# An antibody Fv against a Chloroflexota Nbr1 FW domain-containing protein

The binder covers a patch of strands and loops on an Nbr1 FW domain-containing protein from Chloroflexota. This surface mixes two arginines with a tyrosine, small nonpolar side chains and exposed backbone.

Target sequence: MRPWWWICLTCLLGAGLLAACAPSKSTSVVFVPPTAARSATEATPSASMPPPPRASATPQCTPQLRYLEDLSIPDGSIVQPGETLDKRWAVENAGNCNWDASYSLRLIAGPALGAPESMPLYPARAGTQAVIRILFTAPQANGIYRSAWQAFDPRGVPFGDPIFIEIQVGGP

Starting Fv: VH: EVQLVQSGGDLVQPGGSLRLSCAVSGFTFSKYDMTWVRQAPGRGLEWVSLIDTNGNTDYADSVKGRFTISRDNSKNTLYLQMNSLRVEDTAVYYCARLVQLAIGTDALDYWGQGTLVTVSS VL: DIQMTQSPSALSASVGDRVTITCQASQDLLSSLNWYQQKPGKAPKLLIYDASKLYTGVPSRFSGGGSGTDFTFTISSLQPEDIATYYCHQAVDEPFTFGQGTKVELK

Predicted starting complex, target first:
């Protein structure tokens, strides 16, 4: 498990960080790798769901997304500046909410790498597996880039495992 | 051998009711989502309803509030209760199994033989 | 709703001809598109799932391709038993939708 969050955590707190042991390269773990209940901070299952037509006492559902594997662009892939990257992940809709267009996938850490910072979550019925895809553009500057994303329910509450792309731009 | 054997089709008047049945054998019924799909005479296929393994249901807008999908896992039978029938509900109705055959892709791999429902004055 | 548009709506071909049918989705489906064959008076049969994967027992003259919004279905050498109506289908997002169908007839 490794932390890999790129953040301008330099939130500029003016707290003189010696801390700066890690100079404001908030490279570190800006979000926790999928070892703990990251998005599971939502302990209450009252997260709103896109309404099935409220046929009366329809219970609220609890969304959940479980990361399965990368389907393209393994971590640390070496790419060329400006290259289009078709990043795909396999995930499971592990909750009891069907995902529809009122759900979103949003950037939570690191650069957007040319993608919209929010987009509709790909639909999936509860209990099924799905492919999540983002088309990225590699930056022009050489370096290591990490971009982390998470699903959000219709009320804007994050849920499920974060997913990410990690690339190295440039080289031979 | 997989079989989805349908029954319950009839001629009914507008406003009437009818219950379709789909008796299943050859697979573990309780472990699969099931659907109804209809086809009006001379027309294409239209999805009608879905019931999952937990009993959650969804419907096409054209039938919401009038049709109710249900299942009885102890009898391996899928049902469609159709109320307030309209002339435009006239169709052959198929039951079908919905299954995820690849990541992200569900398909209807087993189909019943179809049963005709005619709504006419 | 995801609209599915097939082309052509009908065609005539001779035995041995290559037949190609296209399906265009109104939204990106990735590869999640299926093809069904329906003979007159019969229930549909699944032929191709996930754009290009052949369902069990389907002859290899049938194939599929494409991704995103544009998909194709091909019969490499038409046989008399292939006379049917063919439908593309998505079950990614409700309402699940079919193309309007393509009727294939012998010349």
């Amino acid at each position: 498990m490794r932390p890999w969050w790129w953040i301008c955590l330099t939130c500029l707190l003016g707290a003189g960080l010696l801390a700066a042991c890690a100079p404001s390269k908030s490279t570190s773990v800006v979000f926790v790798p999928p070892t703990a209940a990251r998005s599971a901070t939502e302990a209450t299952p009252s997260a709103s769901m896109p309404p099935p037509p409220r046929a009366s006492a329809t219970p609220q559902c609890t969304p959940q997304l479980r990361y399965l594997e990368d389907l393209s662009i393994p971590d640390g892939s070496i790419v060329q500046p400006g290259e289009t990257l078709d990043k795909r992940w396999a995930v499971e809709n592990a909750g009891n909410c069907n995902w529809d267009a009122s759900y979103s996938l949003r950037l939570i850490a690191g650069p957007a790498l040319g993608a919209p910072e929010s987009m509709p979550l790909y639909p999936a019925r509860a209990g099924t597996q799905a492919v999540i895809r983002i088309l990225f553009t590699a930056p022009q500057a050489n370096g290591i880039y990490r971009s982390a994303w998470q699903a959000f329910d219709p009320r804007g509450v994050p849920f499920g495992d974060p997913i990410f792309i990690e690339i190295q731009v440039g080289g031979p | 051998e997989v079989q989805l054997v349908q029954s319950g089709g009839d001629l009914v008047q507008p406003g009437g009711s009818l219950r379709l049945s789909c008796a299943v054998s050859g697979f573990t019924f309780s472990k699969y989502d099931m659907t109804w799909v209809r086809q009006a005479p001379g027309r294409g296929l239209e999805w009608v309803s879905l019931i999952d393994t937990n009993g959650n249901t969804d419907y096409a807008d054209s039938v919401k509030g009038r049709f109710t999908i249900s299942r009885d896992n102890s009898k391996n039978t899928l049902y469609l209760q159709m109320n307030s029938l309209r002339v435009e509900d006239t169709a052959v109705y198929y039951c079908a199994r919905l299954v995820q055959l690849a990541i992200g892709t569900d398909a209807l791999d087993y189909w019943g033989q179809g049963t005709l429902v005619t709504v006419s004055s | 709703d995801i609209q599915m548009t097939q082309s052509p709506s009908a065609l005539s071909a001779s035995v041995g001809d290559r037949v190609t049918i296209t399906c265009q989705a109104s939204q990106d489906l990735l590869s999640s598109l299926n093809w069904y064959q329906q003979k007159p008076g019969k229930a549909p049969k699944l032929l191709i799932y996930d754009a290009s994967k052949l369902y069990t027992g389907v002859p290899s003259r049938f194939s599929g391709g494409g991704s995103g919004t544009d998909f194709t279905f091909t019969i490499s050498s038409l046989q008399p038993e292939d006379i049917a109506t063919y439908y593309c289908h998505q079950a990614v997002d409700e309402p699940f939708t079919f193309g309007q169908g393509t009727k294939v007839e012998l010349k």

All structures and changes in binding here come from computation, not experiment. Binder residues are labelled HC (heavy chain) or LC (light chain) and numbered sequentially along each chain. Residues without a chain label belong to the target.

In the starting model, HC D33 and HC D106 form salt bridges with R125, and HC D58 hydrogen-bonds to N98. CDR-H3 lies along the strand from T128 to V131, while the light chain covers Y122, P123 and R133.

## 1. HC I103L

The HC I103L variant is predicted to bind more weakly than the starting design. The CDR-H3 isoleucine rests against Q129, A130 and V131, whereas the leucine variant cannot be placed reliably. The two side chains are the same size, so branching next to the backbone may matter here.

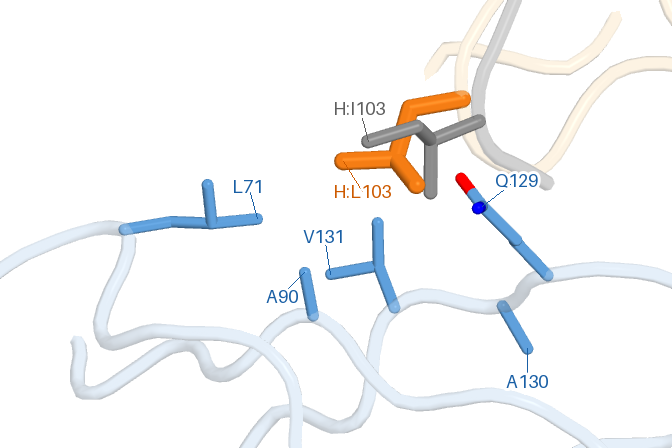
HC I103L overlaid on the earlier pose near Q129, A130 and V131, with the old side chain gray, the new one orange and target residues blue. In every panel, a dashed line is a polar contact in that particular model; the discussion ignores those that don't recur across predictions.

## 2. HC G104S

With HC G104S, computed binding goes down sharply. The glycine makes a backbone-to-backbone hydrogen bond with Q129, and the serine variant has no dependable pose. Such a close approach may leave little room for a side chain, or may need a backbone conformation that suits glycine.

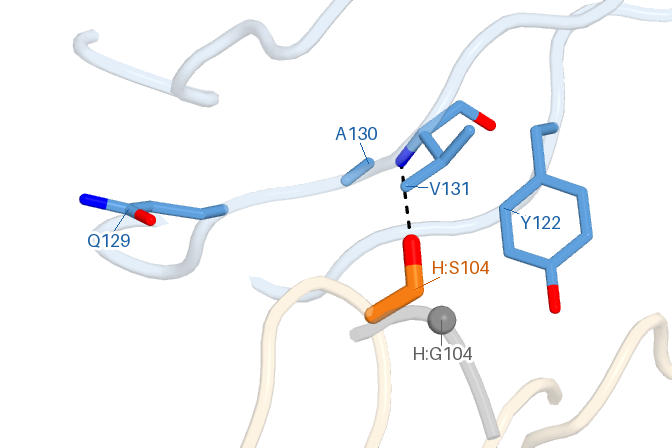
HC G104S near Y122, Q129, A130 and V131.

## 3. HC G104H

HC G104H is predicted to destabilize the complex greatly. An imidazole ring now occupies the position where glycine pairs with the Q129 backbone, and the binder's placement becomes uncertain. Crowding is a plausible cause.

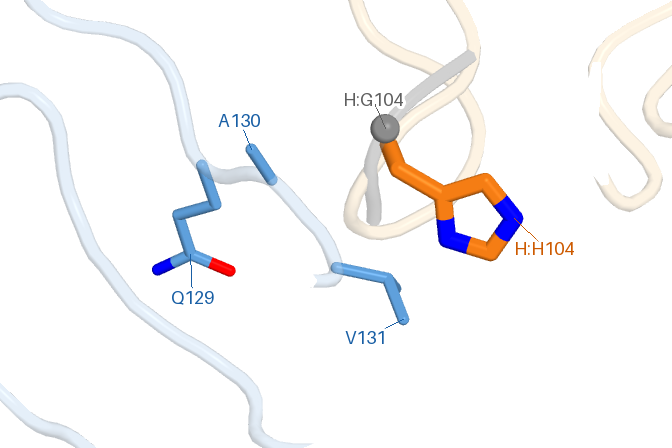
HC G104H superimposed on the earlier pose beside Q129, A130 and V131.

## 4. HC G104Y

The HC G104Y variant is predicted to bind far more weakly. No trustworthy arrangement emerges to compare with glycine's hydrogen bond to Q129. Since serine also fares badly, the difficulty probably lies in adding any side chain. Glycine stays.

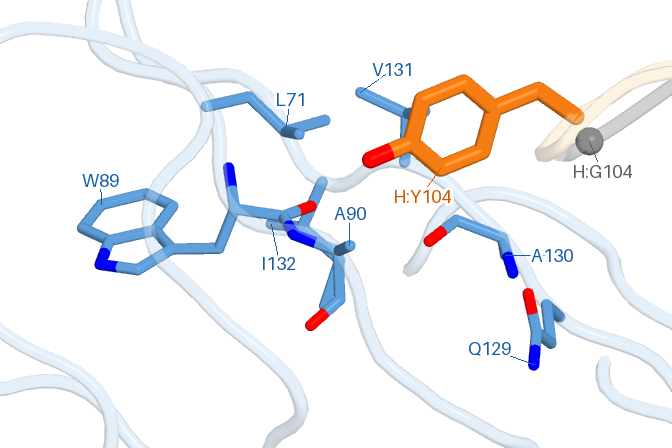
HC G104Y overlaid on the earlier pose, with W89, A90 and Q129 through I132.

## 5. LC D28E

LC D28E is predicted to stabilize the complex, and this variant becomes the running best. In CDR-L1, aspartate forms a salt bridge with R133, while the longer glutamate only grazes R133 and Y122. The binder also shifts, and HC D58 loses its hydrogen bond to N98. These contacts do not explain the gain.

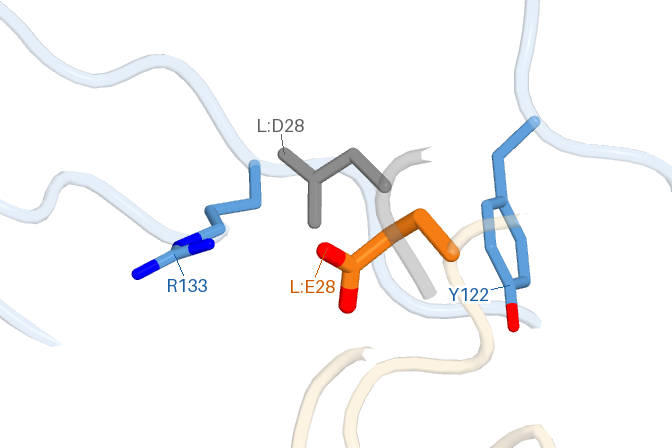
LC D28E beside Y122 and R133.

## 6. LC F96E

Computed binding falls steeply with LC F96E. In the running best, this CDR-L3 phenylalanine lies against R125, but glutamate finds no lasting partner despite its complementary charge. The binder moves, losing the LC L29 backbone hydrogen bond to Y122 and the LC V92 contact with P123. The ring probably helps seat the light chain in a way that another acid near R125 cannot.

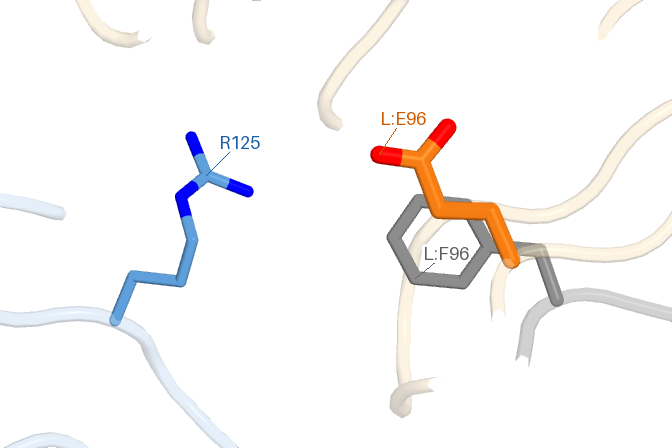
LC F96E with R125.

## 7. LC L30Y

The LC L30Y replacement is predicted to destabilize the complex severely. Leucine nestles against Y122, V131 and R133, while the tyrosine variant has no well-defined position on the target. A long, rigid ring may fit poorly among these neighbours.

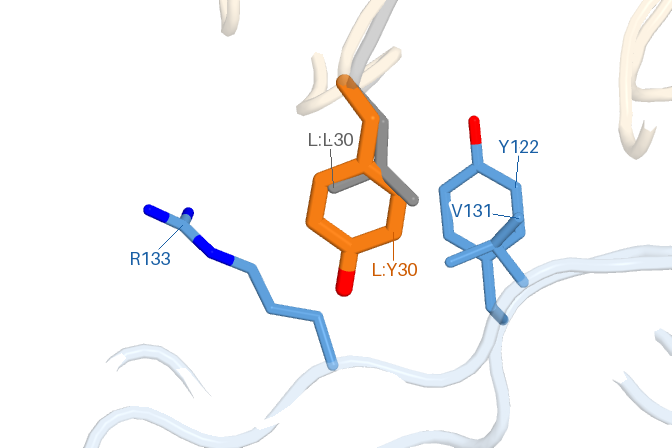
LC L30Y superimposed on the earlier pose among Y122, V131 and R133.

## 8. HC D106E

The HC D106E variant is predicted to bind more tightly and becomes the running best, carrying LC D28E with it. Both acids form a salt bridge with R125, but with glutamate the binder shifts and HC D58 regains its hydrogen bond to N98. The extra methylene may let CDR-H3 hold the arginine from a position that also suits CDR-H2.

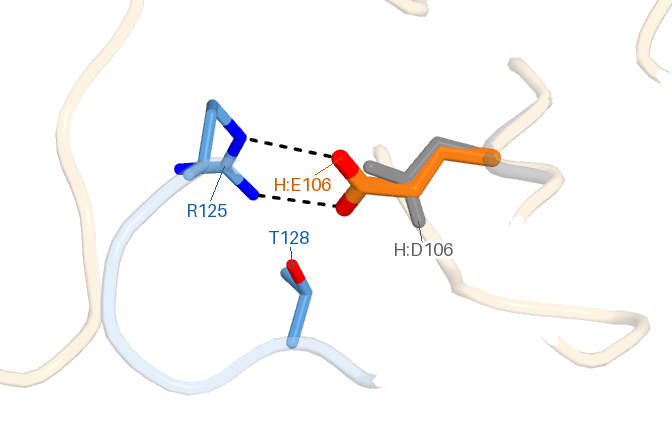
HC D106E near R125 and T128, with the old binder laid onto the new pose.

## 9. LC L30Y

Added to the new running best, LC L30Y lowers computed binding. Leucine now touches V131 and R133, whereas tyrosine touches Y122 and R133. The HC D58 hydrogen bond to N98 also disappears. Contact with Y122 seems a poor exchange for leucine's nonpolar fit against V131.

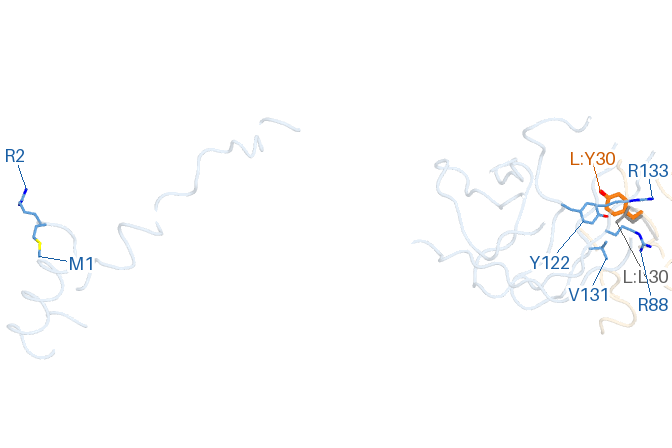
LC L30Y with Y122, V131 and R133.

## 10. HC G104K

HC G104K is predicted to weaken binding greatly. Lysine keeps the backbone hydrogen bond with Q129 and adds contacts with A130 and V131. However, the binder is displaced, so HC I103 loses V131 and LC L30 loses R133. As with serine, histidine and tyrosine, the likely problem is fitting a side chain here without disturbing the surrounding interface.

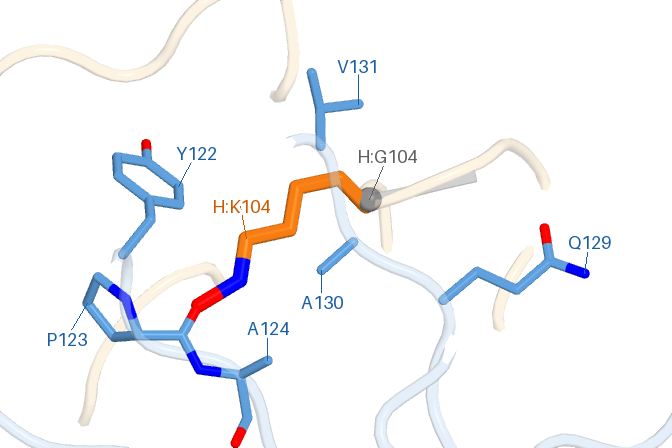
HC G104K near Q129, A130 and V131, with the old binder overlaid on the new pose.

## 11. LC L29V

Computed binding is essentially unchanged by LC L29V. Leucine and valine both hydrogen-bond to Y122 through their backbone, which probably explains why the smaller side chain makes little difference. The running best keeps leucine.

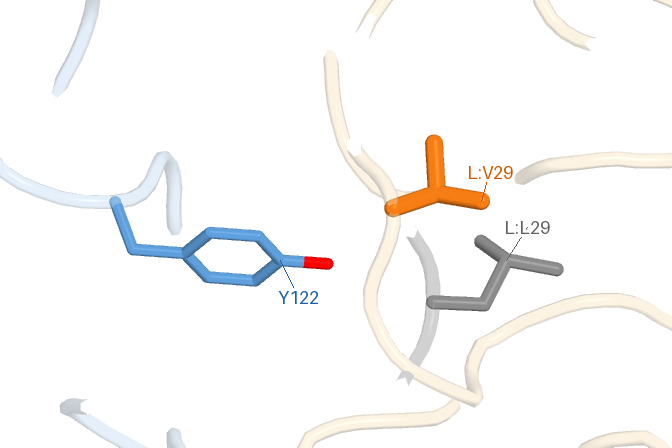
LC L29V beside Y122.

## 12. HC Q100L

The HC Q100L variant is predicted to bind much more weakly. Glutamine lies against T128 and Q129 and hydrogen-bonds to the Q129 backbone. Leucine still touches Q129, but loses T128 and has no polar group to make that bond. The pose changes, and HC I103 also loses contact with Q129. The amide appears to help hold CDR-H3 along the strand.

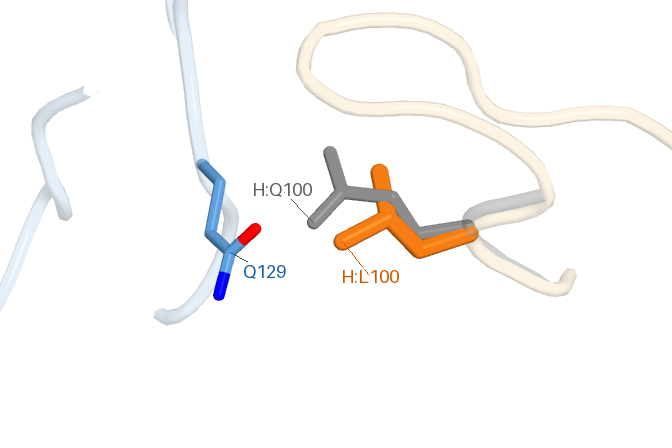
HC Q100L at Q129, with the old binder superimposed on the new pose.

## 13. HC D52Q

HC D52Q is predicted to destabilize the complex. The CDR-H2 aspartate only brushes R125. Glutamine hydrogen-bonds to N98, but the binder shifts and HC D58 loses its own bond to that residue. One hydrogen bond thus replaces another, while removing a negative charge near R125 may account for the loss.

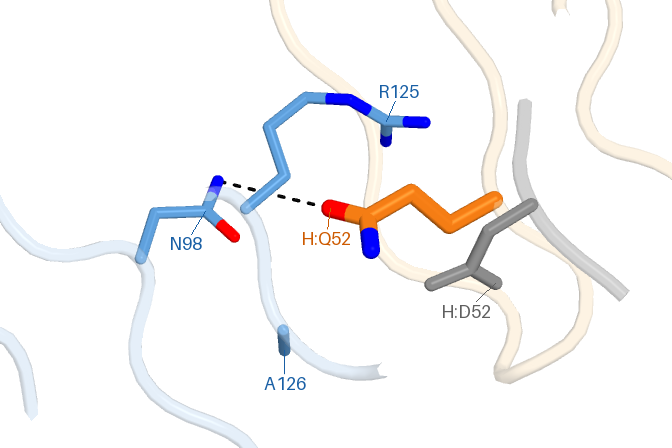
HC D52Q near N98, R125 and A126.

## 14. LC L30F

Computed binding goes down with LC L30F. Like tyrosine, phenylalanine keeps R133 and trades leucine's V131 contact for Y122. The binder moves, and HC I103 no longer reaches A90. Because this ring has no hydroxyl, aromatic shape or bulk is the likelier drawback of both replacements.

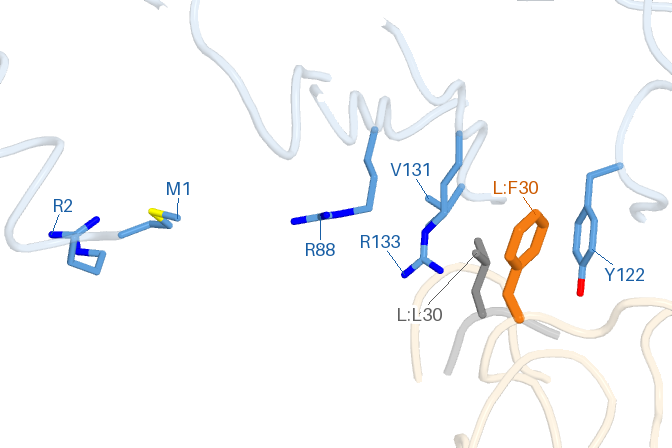
LC L30F among Y122, V131 and R133.

## 15. LC P95N

The LC P95N variant is predicted to bind more weakly. Neither proline nor asparagine makes a persistent contact with the target, so direct interactions do not explain the result. The pose does shift, possibly because proline helps set the shape of CDR-L3.

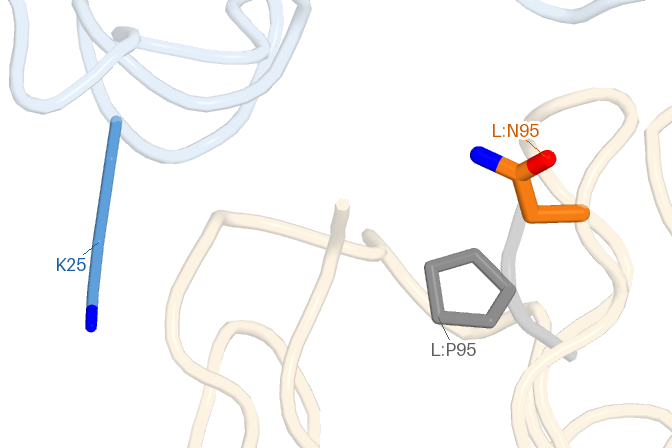
LC P95N with the target's K25.

## 16. LC E28W

LC E28W is predicted to destabilize the complex substantially. In the current running best, glutamate forms a salt bridge with R133. Tryptophan lies against Y122 and R133 but cannot pair charges, and as the binder shifts, LC L30 loses R133. Lost charge and added bulk may both contribute.

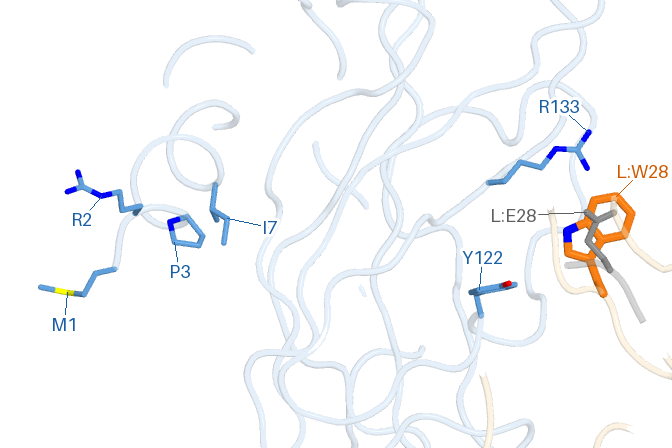
LC E28W with Y122 and R133.

## The final design

The best design overall is LC D28E/HC D106E. It is predicted to bind much more tightly than the start, although confidence in its modelled interface is only moderate. Each replacement lengthens an acidic side chain by one methylene.

Final Fv: VH: EVQLVQSGGDLVQPGGSLRLSCAVSGFTFSKYDMTWVRQAPGRGLEWVSLIDTNGNTDYADSVKGRFTISRDNSKNTLYLQMNSLRVEDTAVYYCARLVQLAIGTEALDYWGQGTLVTVSS VL: DIQMTQSPSALSASVGDRVTITCQASQELLSSLNWYQQKPGKAPKLLIYDASKLYTGVPSRFSGGGSGTDFTFTISSLQPEDIATYYCHQAVDEPFTFGQGTKVELK

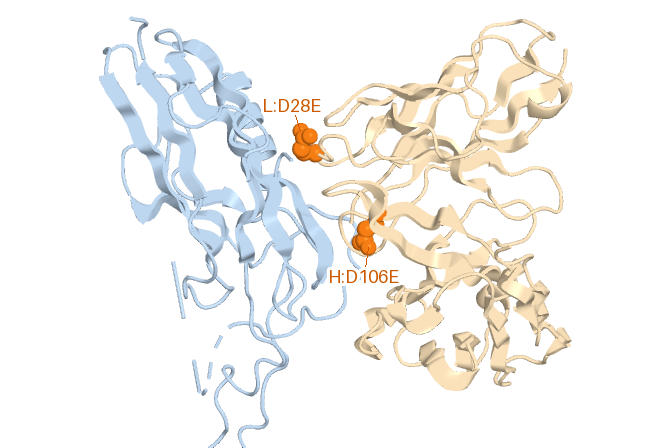
The whole final complex, with the target pale blue, the binder pale orange and the replaced side chains LC E28 and HC E106 as orange spheres.

## What this target wants

The predictions favor acids facing both arginines. HC D33 and HC E106 pair with R125, and LC E28 pairs with R133. Glutamate outperforms aspartate at HC 106 and LC 28, though the contacts leave the gain at LC 28 unexplained. HC D58 adds a hydrogen bond to N98.

Along the T128 to V131 strand, the models prefer a hydrogen-bonding glutamine at HC 100, isoleucine at HC 103 and glycine at HC 104. In the light chain, they favor leucine at LC 30 against V131 and R133, with LC V92 and LC D93 covering the Y122 and P123 loop. LC 29 binds through its backbone and accepts valine. HC D52 and LC P95 are worth keeping despite little or no direct contact.

The computed results argue against side chains at HC 104, aromatic rings at LC 28 or LC 30, and an acid in place of LC F96. Several variants gain a local contact while losing one elsewhere, so each replacement is best judged across the whole interface.